# Antibody variants against a Nocardia DUF4254 domain-containing protein

The target is a DUF4254 domain-containing protein from Nocardia, possibly a single domain of it: MTTGQLPAKHQVLQACRGDHPEDNPLLRCAHELTTLHERRISADRRSADEIDALRASLVRDIDRWITVQLPPAHGAAHVHTETVGAVIDRLAQFTANAYAALASASEWDLWDAWQRLAELAVGYDDLAAEVCAGVRRLPGAS

The starting antibody Fv, numbered sequentially along each chain: VH: QITLKESGPTLVKPTQTLTLTCTFSGFSLSTSDEVSSWIRQPPGKALEWLALIYWNDLKGNNPSLKSRLTVTKDTSKNQVVLTMTNMDPVDTATYYCARRRILRSIDYWGQGTLVTVSS VL: DIQMTQSPSSLSTSVGDRVTITCRASQGLVIFLAWYQQKPGKAPKLLIYEDVTLQSGVASRFSGSGSGTDFTFTISSLQPEDVATYFCQQHNVFSETFGQGTKLEIK

Backbone model:
Amino acid sequence: MTTGQLPAKHQVLQACRGDHPEDNPLLRCAHELTTLHERRISADRRSADEIDALRASLVRDIDRWITVQLPPAHGAAHVHTETVGAVIDRLAQFTANAYAALASASEWDLWDAWQRLAELAVGYDDLAAEVCAGVRRLPGAS
Amino acid sequence: QITLKESGPTLVKPTQTLTLTCTFSGFSLSTSDEVSSWIRQPPGKALEWLALIYWNDLKGNNPSLKSRLTVTKDTSKNQVVLTMTNMDPVDTATYYCARRRILRSIDYWGQGTLVTVSS
Amino acid sequence: DIQMTQSPSSLSTSVGDRVTITCRASQGLVIFLAWYQQKPGKAPKLLIYEDVTLQSGVASRFSGSGSGTDFTFTISSLQPEDVATYFCQQHNVFSETFGQGTKLEIK
């Protein structure tokens, strides 16, 4: 579980599926975000708004936890355009979409959902490694 | 306890059609994230994936074997069936069935059955 | 289709040595990469799944690393019972692809 100070993509994906017994705040939020995205797929507008507020709170919780875990970035570090919490939220969304595409039995939707998940998961690992090494700065970090 | 068992002929003549059945025990093929696969291994050679089938009947086939393969399932018998047409001596191999959950790796394999294609 | 290129094709080394086997995807990104051990006359046995996760009951000397396109399987200290053929495998939505295998022997 220890790739520096952030979980690796396989831990995040496992948490999204509920396979994770870990007491790590990021991984707990990843699971909760996936559950919210599953509910959101068929939600009416009012329910979707409530779900989005809960997701926003979970994203802030992830980003707050990361701020505590990581040292400040190098002065020459590149600024990343999304927070880690936002990327985790998208991983959770893409996981929920992959399961929904199975329910639709659409080959194209399923292929597309899994390709998007794979690309984002690898991108998350790259981001996490660079953020932990201090060579990439997150939005809003001093 | 999950087990898989391959059954079918062990000797097939060239041009004939091979039909193999995989019977599952301890697990239902109607489980809503199940994926069943057929894999073969010629003697002394690499594993070659043949086909897969999801619980909801979505299917995939090895493109190099194109129209020769059909995979189906019978959930009432808890069986997955592979049909392979126009058998040739190069198709001599041990044939395995295997199972995984969606978004996971193969965790159960059958013992395999050797199929010999010979005149 | 994604091809998995595994190397080396065979390896002969001594008990206690570190063993490294690699797999590389020909195209696309892989996130469901597994490593299997196969002994003669037996079905494959899952060792590592999802790139790096050790299957329950598998010895800790086995490990996986890498992501995306390049993956590595390691035996930290080779034991006599590790003599086998090792395969990487990826799956996609509609396909499952195995590497060519690495036959591991002890000198």
């Amino acid at each position: 579980m220890t790739t520096g100070q952030l979980p690796a993509k396989h831990q995040v994906l496992q948490a999204c599926r509920g396979d994770h017994p870990e007491d790590n705040p990021l991984l707990r939020c990843a699971h909760e975000l996936t559950t919210l995205h599953e509910r959101r797929i068929s939600a009416d507008r009012r329910s979707a708004d409530e779900i989005d507020a809960l997701r926003a709170s979970l994203v802030r919780d992830i980003d707050r936890w990361i701020t505590v875990q990581l040292p400040p970035a190098h002065g020459a570090a590149h600024v990343h355009t999304e927070t880690v919490g936002a990327v985790i939220d998208r991983l959770a969304q893409f996981t929920a979409n992959a399961y929904a595409a199975l329910a639709s039995a659409s080959e194209w939707d399923l292929w597309d959902a899994w390709q998007r998940l794979a690309e984002l998961a690898v991108g998350y690992d790259d981001l996490a490694a660079e953020v932990c090494a201090g060579v990439r700065r997150l939005p809003g970090a001093s | 306890q999950i087990t898989l068992k391959e059954s079918g002929p062990t000797l097939v003549k060239p041009t004939q059609t091979l039909t193999l059945t995989c019977t599952f025990s301890g697990f239902s093929l109607s489980t809503s994230d199940e994926v069943s696969s057929w894999i073969r291994q010629p003697p002394g050679k690499a594993l070659e994936w043949l086909a897969l089938i999801y619980w909801n009947d979505l299917k995939g086939n090895n493109p190099s074997l194109k129209s020769r393969l059909t995979v189906t399932k019978d959930t009432s018998k808890n069986q997955v069936v592979l049909t392979m047409t126009n058998m040739d001596p190069v198709d001599t191999a041990t044939y395995y069935c295997a199972r995984r959950r969606i978004l996971r790796s193969i965790d159960y394999w059958g013992q395999g059955t050797l199929v010999t294609v010979s005149s | 289709d994604i091809q998995m290129t595994q190397s080396p094709s065979s390896l002969s080394t001594s008990v206690g040595d570190r063993v490294t086997i690699t797999c590389r995807a020909s195209q696309g990104l892989v996130i469901f990469l597994a490593w299997y051990q196969q002994k003669p006359g037996k079905a494959p046995k899952l060792l590592i799944y999802e790139d790096v996760t050790l299957q329950s009951g598998v010895a800790s000397r086995f490990s996986g690393s890498g992501s995306g396109t390049d993956f590595t399987f390691t035996i930290s200290s080779l034991q006599p019972e590790d003599v086998a053929t090792y395969f990487c495998q990826q799956h996609n939505v509609f396909s499952e692809t195995f590497g060519q295998g690495t036959k591991l022997e002890i000198k």

All the structures and binding effects described here are computed, and none is measured in a laboratory.

1. We begin with F to L at position 32 of the light chain, in CDR-L1, and predicted binding is weaker than for the starting design, which stays the incumbent. Light F32 only grazes target R17, and leucine makes no steady contact. So faint a contact hardly explains the loss; perhaps the ring also supports its own loop.

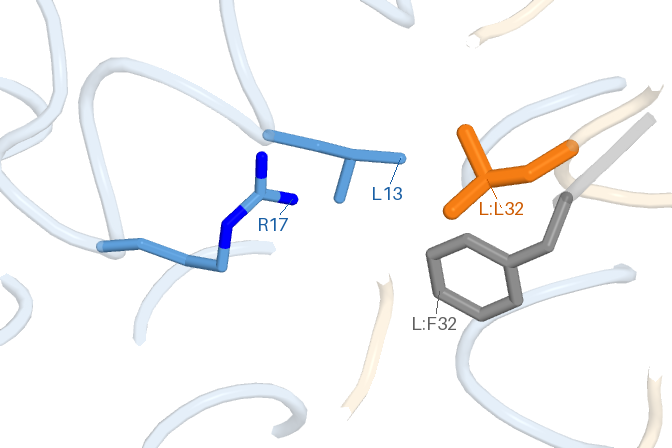
Light F to L at position 32, with the old side chain in gray, the new one in orange, and target L13 and R17 in blue. In every panel, a dashed line is a polar contact in that particular model; a bond that most other predictions lack is treated as absent in the text.

2. Next is N to D at light position 92, in CDR-L3. Predicted affinity increases, and this candidate becomes the incumbent. Asparagine brushes target W114, while aspartate, similar in shape but negatively charged, brushes both W111 and W114. Elsewhere, light F32 gains contact with target H10 and light L29 loses target V122. These small shifts leave the cause unclear.

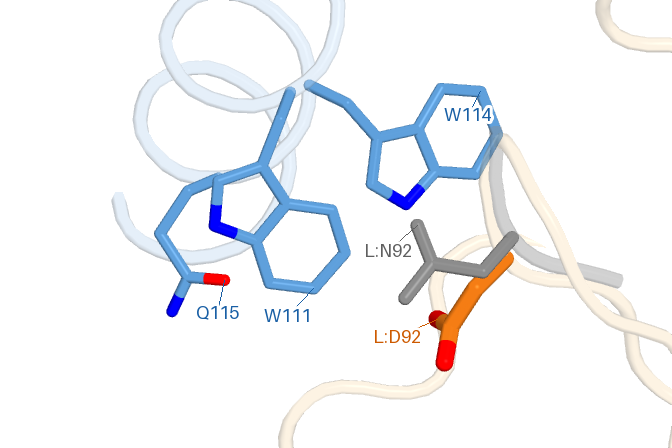
Light N to D at position 92, with target W111, W114 and Q115.

3. With V to I at light position 30, in CDR-L1, the candidate scores about level with the incumbent, so valine stays. Valine lightly touches target K9 and V122, whereas the larger isoleucine has no steady partner. Neighboring contacts rearrange, with no evident net benefit.

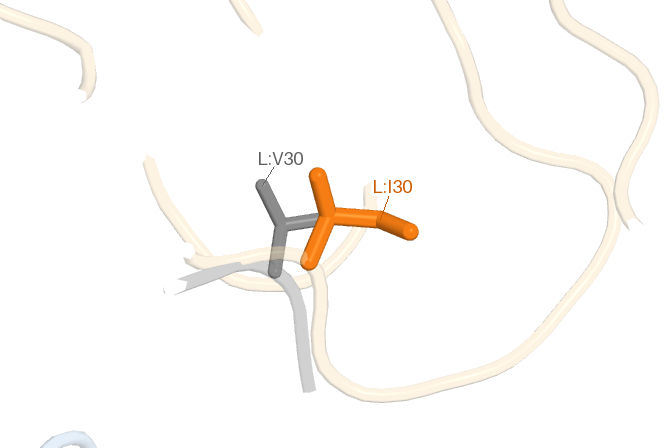
Light V to I at position 30, with no target residue near enough to draw.

4. In the heavy chain, R to P at position 104, in CDR-H3, leaves predicted binding about the same, and arginine is kept. Arginine forms a salt bridge with target D19 but also lies against the positively charged target R17. Proline merely skims R17. Losing an attraction and a repulsion together may balance out.

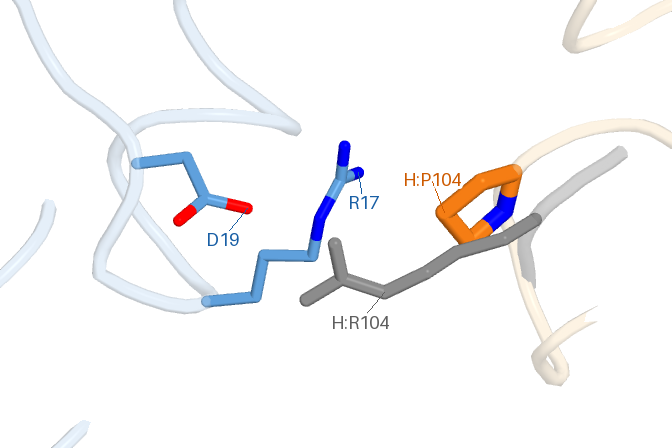
Heavy R to P at position 104, with target R17 and D19.

5. Now take D to K at light position 51, in CDR-L2. The candidate scores far below the incumbent and is dropped. Aspartate forms a salt bridge with target K9; with lysine, the complex cannot be modelled reliably, so its contacts are unknown. A likely cause is that an attractive pair gives way to two positive charges.

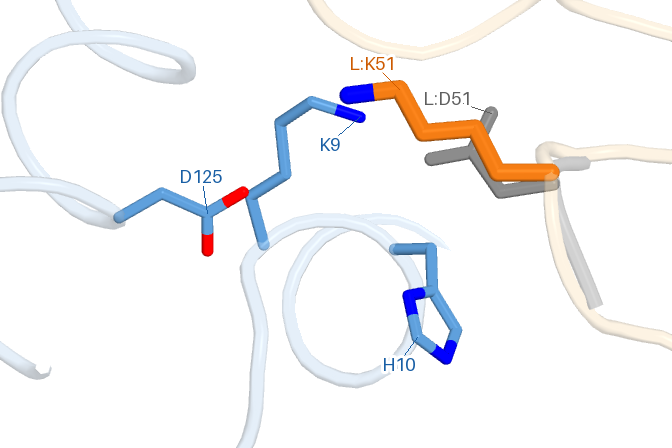
Light D to K at position 51, laid onto the incumbent's pose, with target K9, H10 and D125.

6. The mutation I to D at light position 31, in CDR-L1, makes predicted binding much weaker, and the incumbent stands. Isoleucine rests against target W114, L117 and A118, while its backbone hydrogen bonds to target K9. The aspartate candidate has no dependable placement on the target. Putting a charge against this nonpolar patch would probably strip away its water without offering a partner in return.

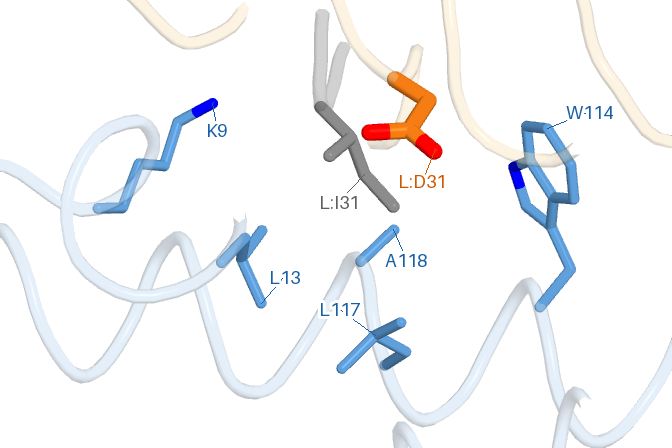
Light I to D at position 31, with target K9, L13, W114, L117 and A118.

7. Returning to CDR-L2, we have D to Y at light position 51. The modelled interface deteriorates, so aspartate remains. Tyrosine lies against target K9 and hydrogen bonds to it, but the salt bridge is gone, as is the backbone hydrogen bond from light I31 to that lysine. The order at this position suggests that charge matters: negative fares best, neutral worse and positive far worse.

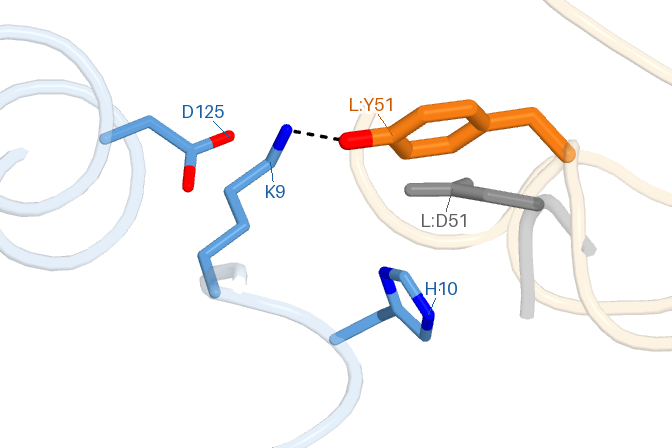
Light D to Y at position 51, with target K9, H10 and D125.

8. With F to T at light position 94, in CDR-L3, predicted affinity decreases, and the mutation is set aside. The phenylalanine ring covers target E107 and L110, while threonine scarcely reaches E107. Heavy L58 also loses contact with target A105. A small polar side chain seems unable to replace the ring's broad packing surface.

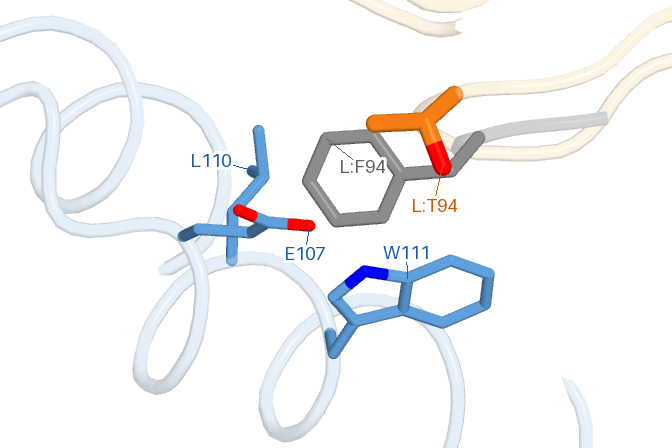
Light F to T at position 94, with target E107, L110 and W111.

9. This candidate carries W to S at heavy position 55, in CDR-H2. It scores above the incumbent and takes its place. Tryptophan makes only glancing contact with target L102, and serine has no steady contact. Among the shifts elsewhere, heavy N56 settles against target L102 and heavy R104 gains a hydrogen bond to target Y99, though some CDR-L1 contacts are lost. The benefit may be indirect, with the removal of a bulky, little-used ring letting its neighbors fit better.

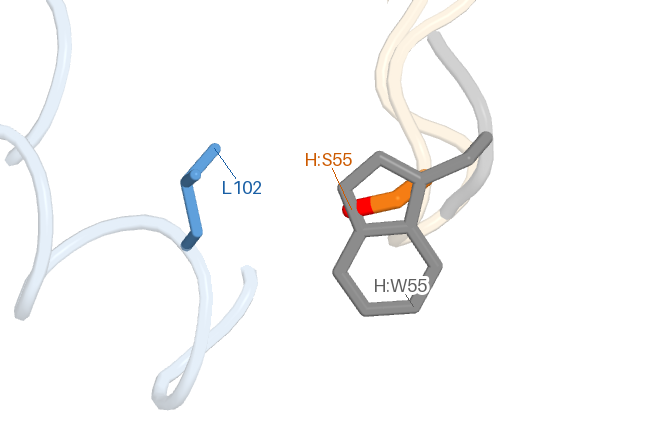
Heavy W to S at position 55, with target L102.

10. Next door, Y to N at heavy position 54 leaves predicted affinity essentially unchanged, and tyrosine stays. Tyrosine contacts target L102 and L110, and the shorter asparagine keeps only L102. Other contacts come and go, and new packing from CDR-L3 against target W111 and W114 may offset the losses.

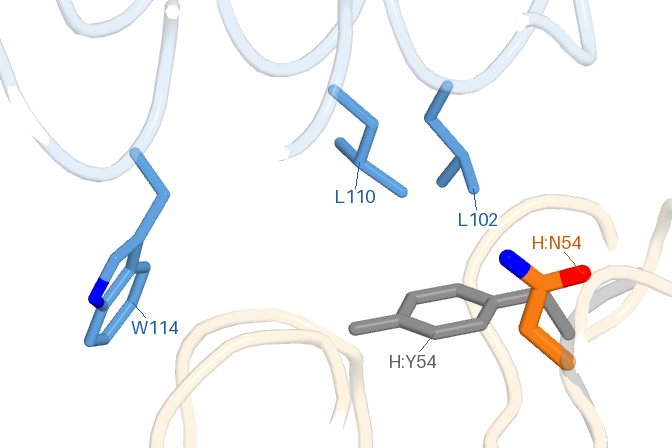
Heavy Y to N at position 54, with target L102, L110 and W114.

11. For V to M at light position 52, in CDR-L2, the modelled interface is about as good as before, and the incumbent holds. Both side chains lean on target H10. Methionine's extra length finds no additional partner, which suggests that valine already supplies what this spot can use.

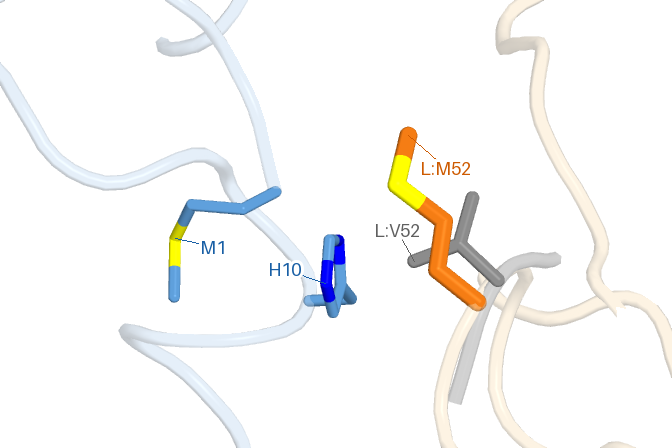
Light V to M at position 52, with target M1 and H10.

12. In the light framework, Y to T at position 49 scores roughly even with the incumbent and is not carried forward. Tyrosine just reaches target Q14, and threonine has no lasting contact. The salt bridge between light D51 and target K9 also disappears without an evident penalty, so that bridge alone may not explain the results at light position 51.

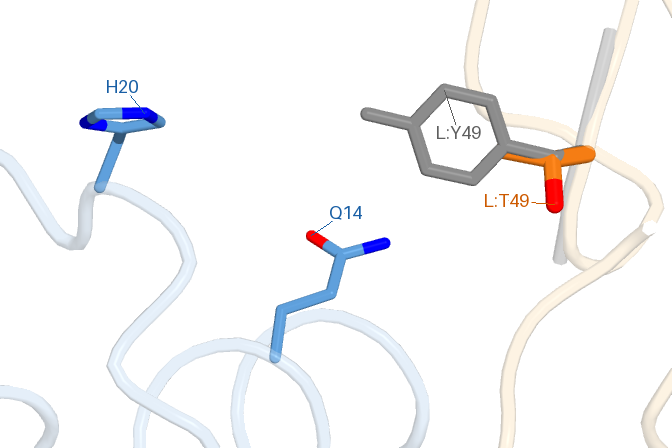
Light Y to T at position 49, with target Q14 and H20.

13. Consider L to I at heavy position 103, in CDR-H3. Predicted binding holds steady, and leucine is retained. Both isomers sit against target Y99, W114 and L117, but isoleucine gives up the packing and backbone hydrogen bond with target R17. The shared hydrophobic contacts may be the more important part of this residue's role.

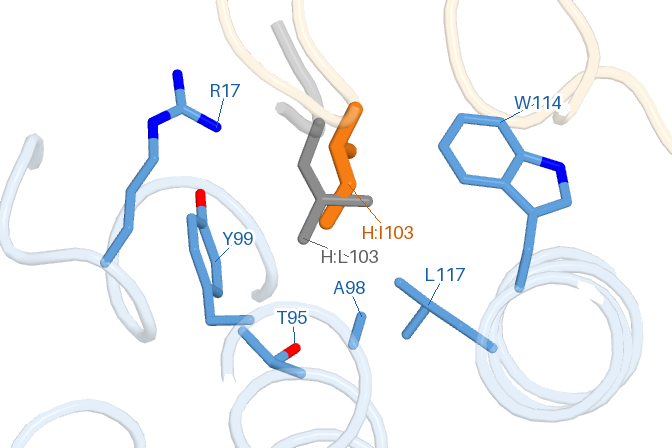
Heavy L to I at position 103, with target R17, Y99, W114 and L117 among the residues drawn.

14. The mutation R to H at heavy position 104 makes no clear difference to predicted affinity, so arginine stays. Histidine trades the salt bridge to target D19 and the hydrogen bond to target Y99 for hydrogen bonds to target R17 and D19. Being mostly neutral, it should also ease the repulsion from R17. As with proline, gains and losses appear to cancel.

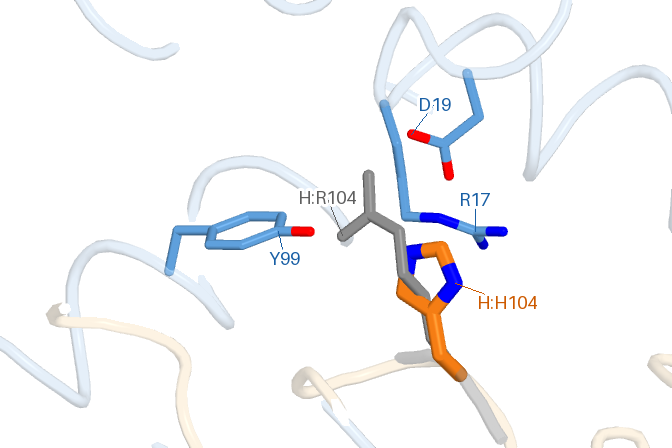
Heavy R to H at position 104, with target R17, D19 and Y99.

15. With V to M at light position 93, in CDR-L3, the candidate scores on a par with the incumbent, which is kept. Valine contacts target L110, W111 and W114, while methionine keeps L110 and W114. Light D92 and F94 gain contacts as light H91 and heavy L103 lose some, so the longer side chain seems only to redistribute the packing.

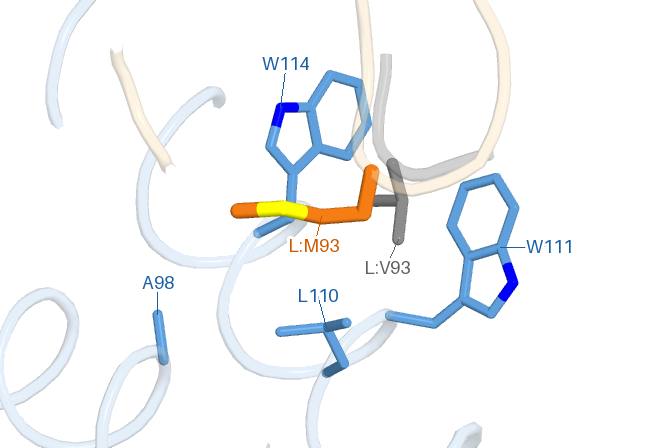
Light V to M at position 93, with target A98, L110, W111 and W114.

16. In CDR-H3 we have I to F at heavy position 102. The modelled interface improves, making this candidate the incumbent. Isoleucine contacts target A98, Y99 and L102; phenylalanine keeps them and extends to target L110 and W114. The larger ring plausibly fills the hydrophobic space between these helical stretches, outweighing the lost contacts of heavy D33 with target Y99 and heavy N56 with target L102.

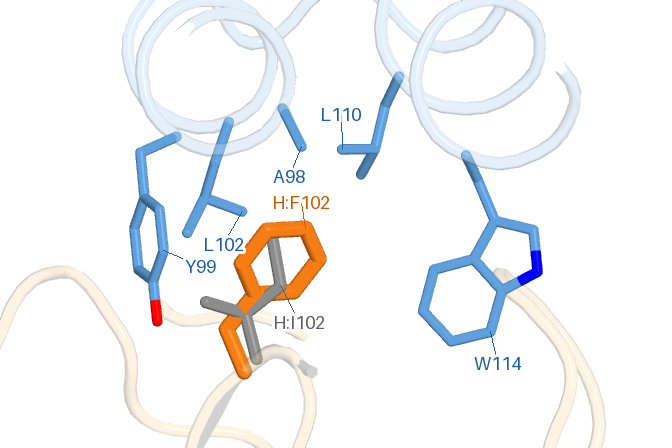
Heavy I to F at position 102, with target A98, Y99, L102, L110 and W114.

The best design overall is candidate 16, which combines N to D at light position 92, W to S at heavy position 55 and I to F at heavy position 102. Its predicted binding is far stronger than that of the starting design, and its interface is modelled with confidence.

Its sequence: VH: QITLKESGPTLVKPTQTLTLTCTFSGFSLSTSDEVSSWIRQPPGKALEWLALIYSNDLKGNNPSLKSRLTVTKDTSKNQVVLTMTNMDPVDTATYYCARRRFLRSIDYWGQGTLVTVSS VL: DIQMTQSPSSLSTSVGDRVTITCRASQGLVIFLAWYQQKPGKAPKLLIYEDVTLQSGVASRFSGSGSGTDFTFTISSLQPEDVATYFCQQHDVFSETFGQGTKLEIK

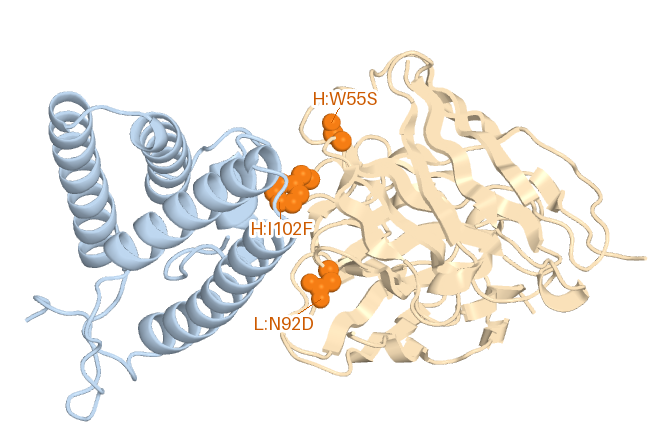
The whole final complex, with the target in pale blue, the binder in pale orange and the side chains that differ from the start as orange spheres.

So what does this target want from a binder? The predictions favor hydrophobic coverage of the helical surface around target Y99, L102, L110, W114 and L117. That means an aromatic ring at heavy 102, a branched nonpolar side chain at heavy 103 and light 31, valine or methionine at light 93, and phenylalanine at light 94.

Among the polar positions, they favor aspartate at light 51, facing target K9, and at light 92, which hydrogen bonds to target W114 in the final model. Light E50 pairs with target R17, light T53 hydrogen bonds to target Q14, and heavy N56 hydrogen bonds to the backbone of target L102, though no candidate tests these positions. Small, polar serine is preferred at heavy 55, while heavy 104 accepts arginine, histidine or proline about equally.

Above all, the predictions argue against a positive charge at light 51 and an acidic side chain at light 31. Less strongly, they disfavor tyrosine at light 51, a bulky tryptophan at heavy 55, and giving up the aromatic ring at light 32 or light 94.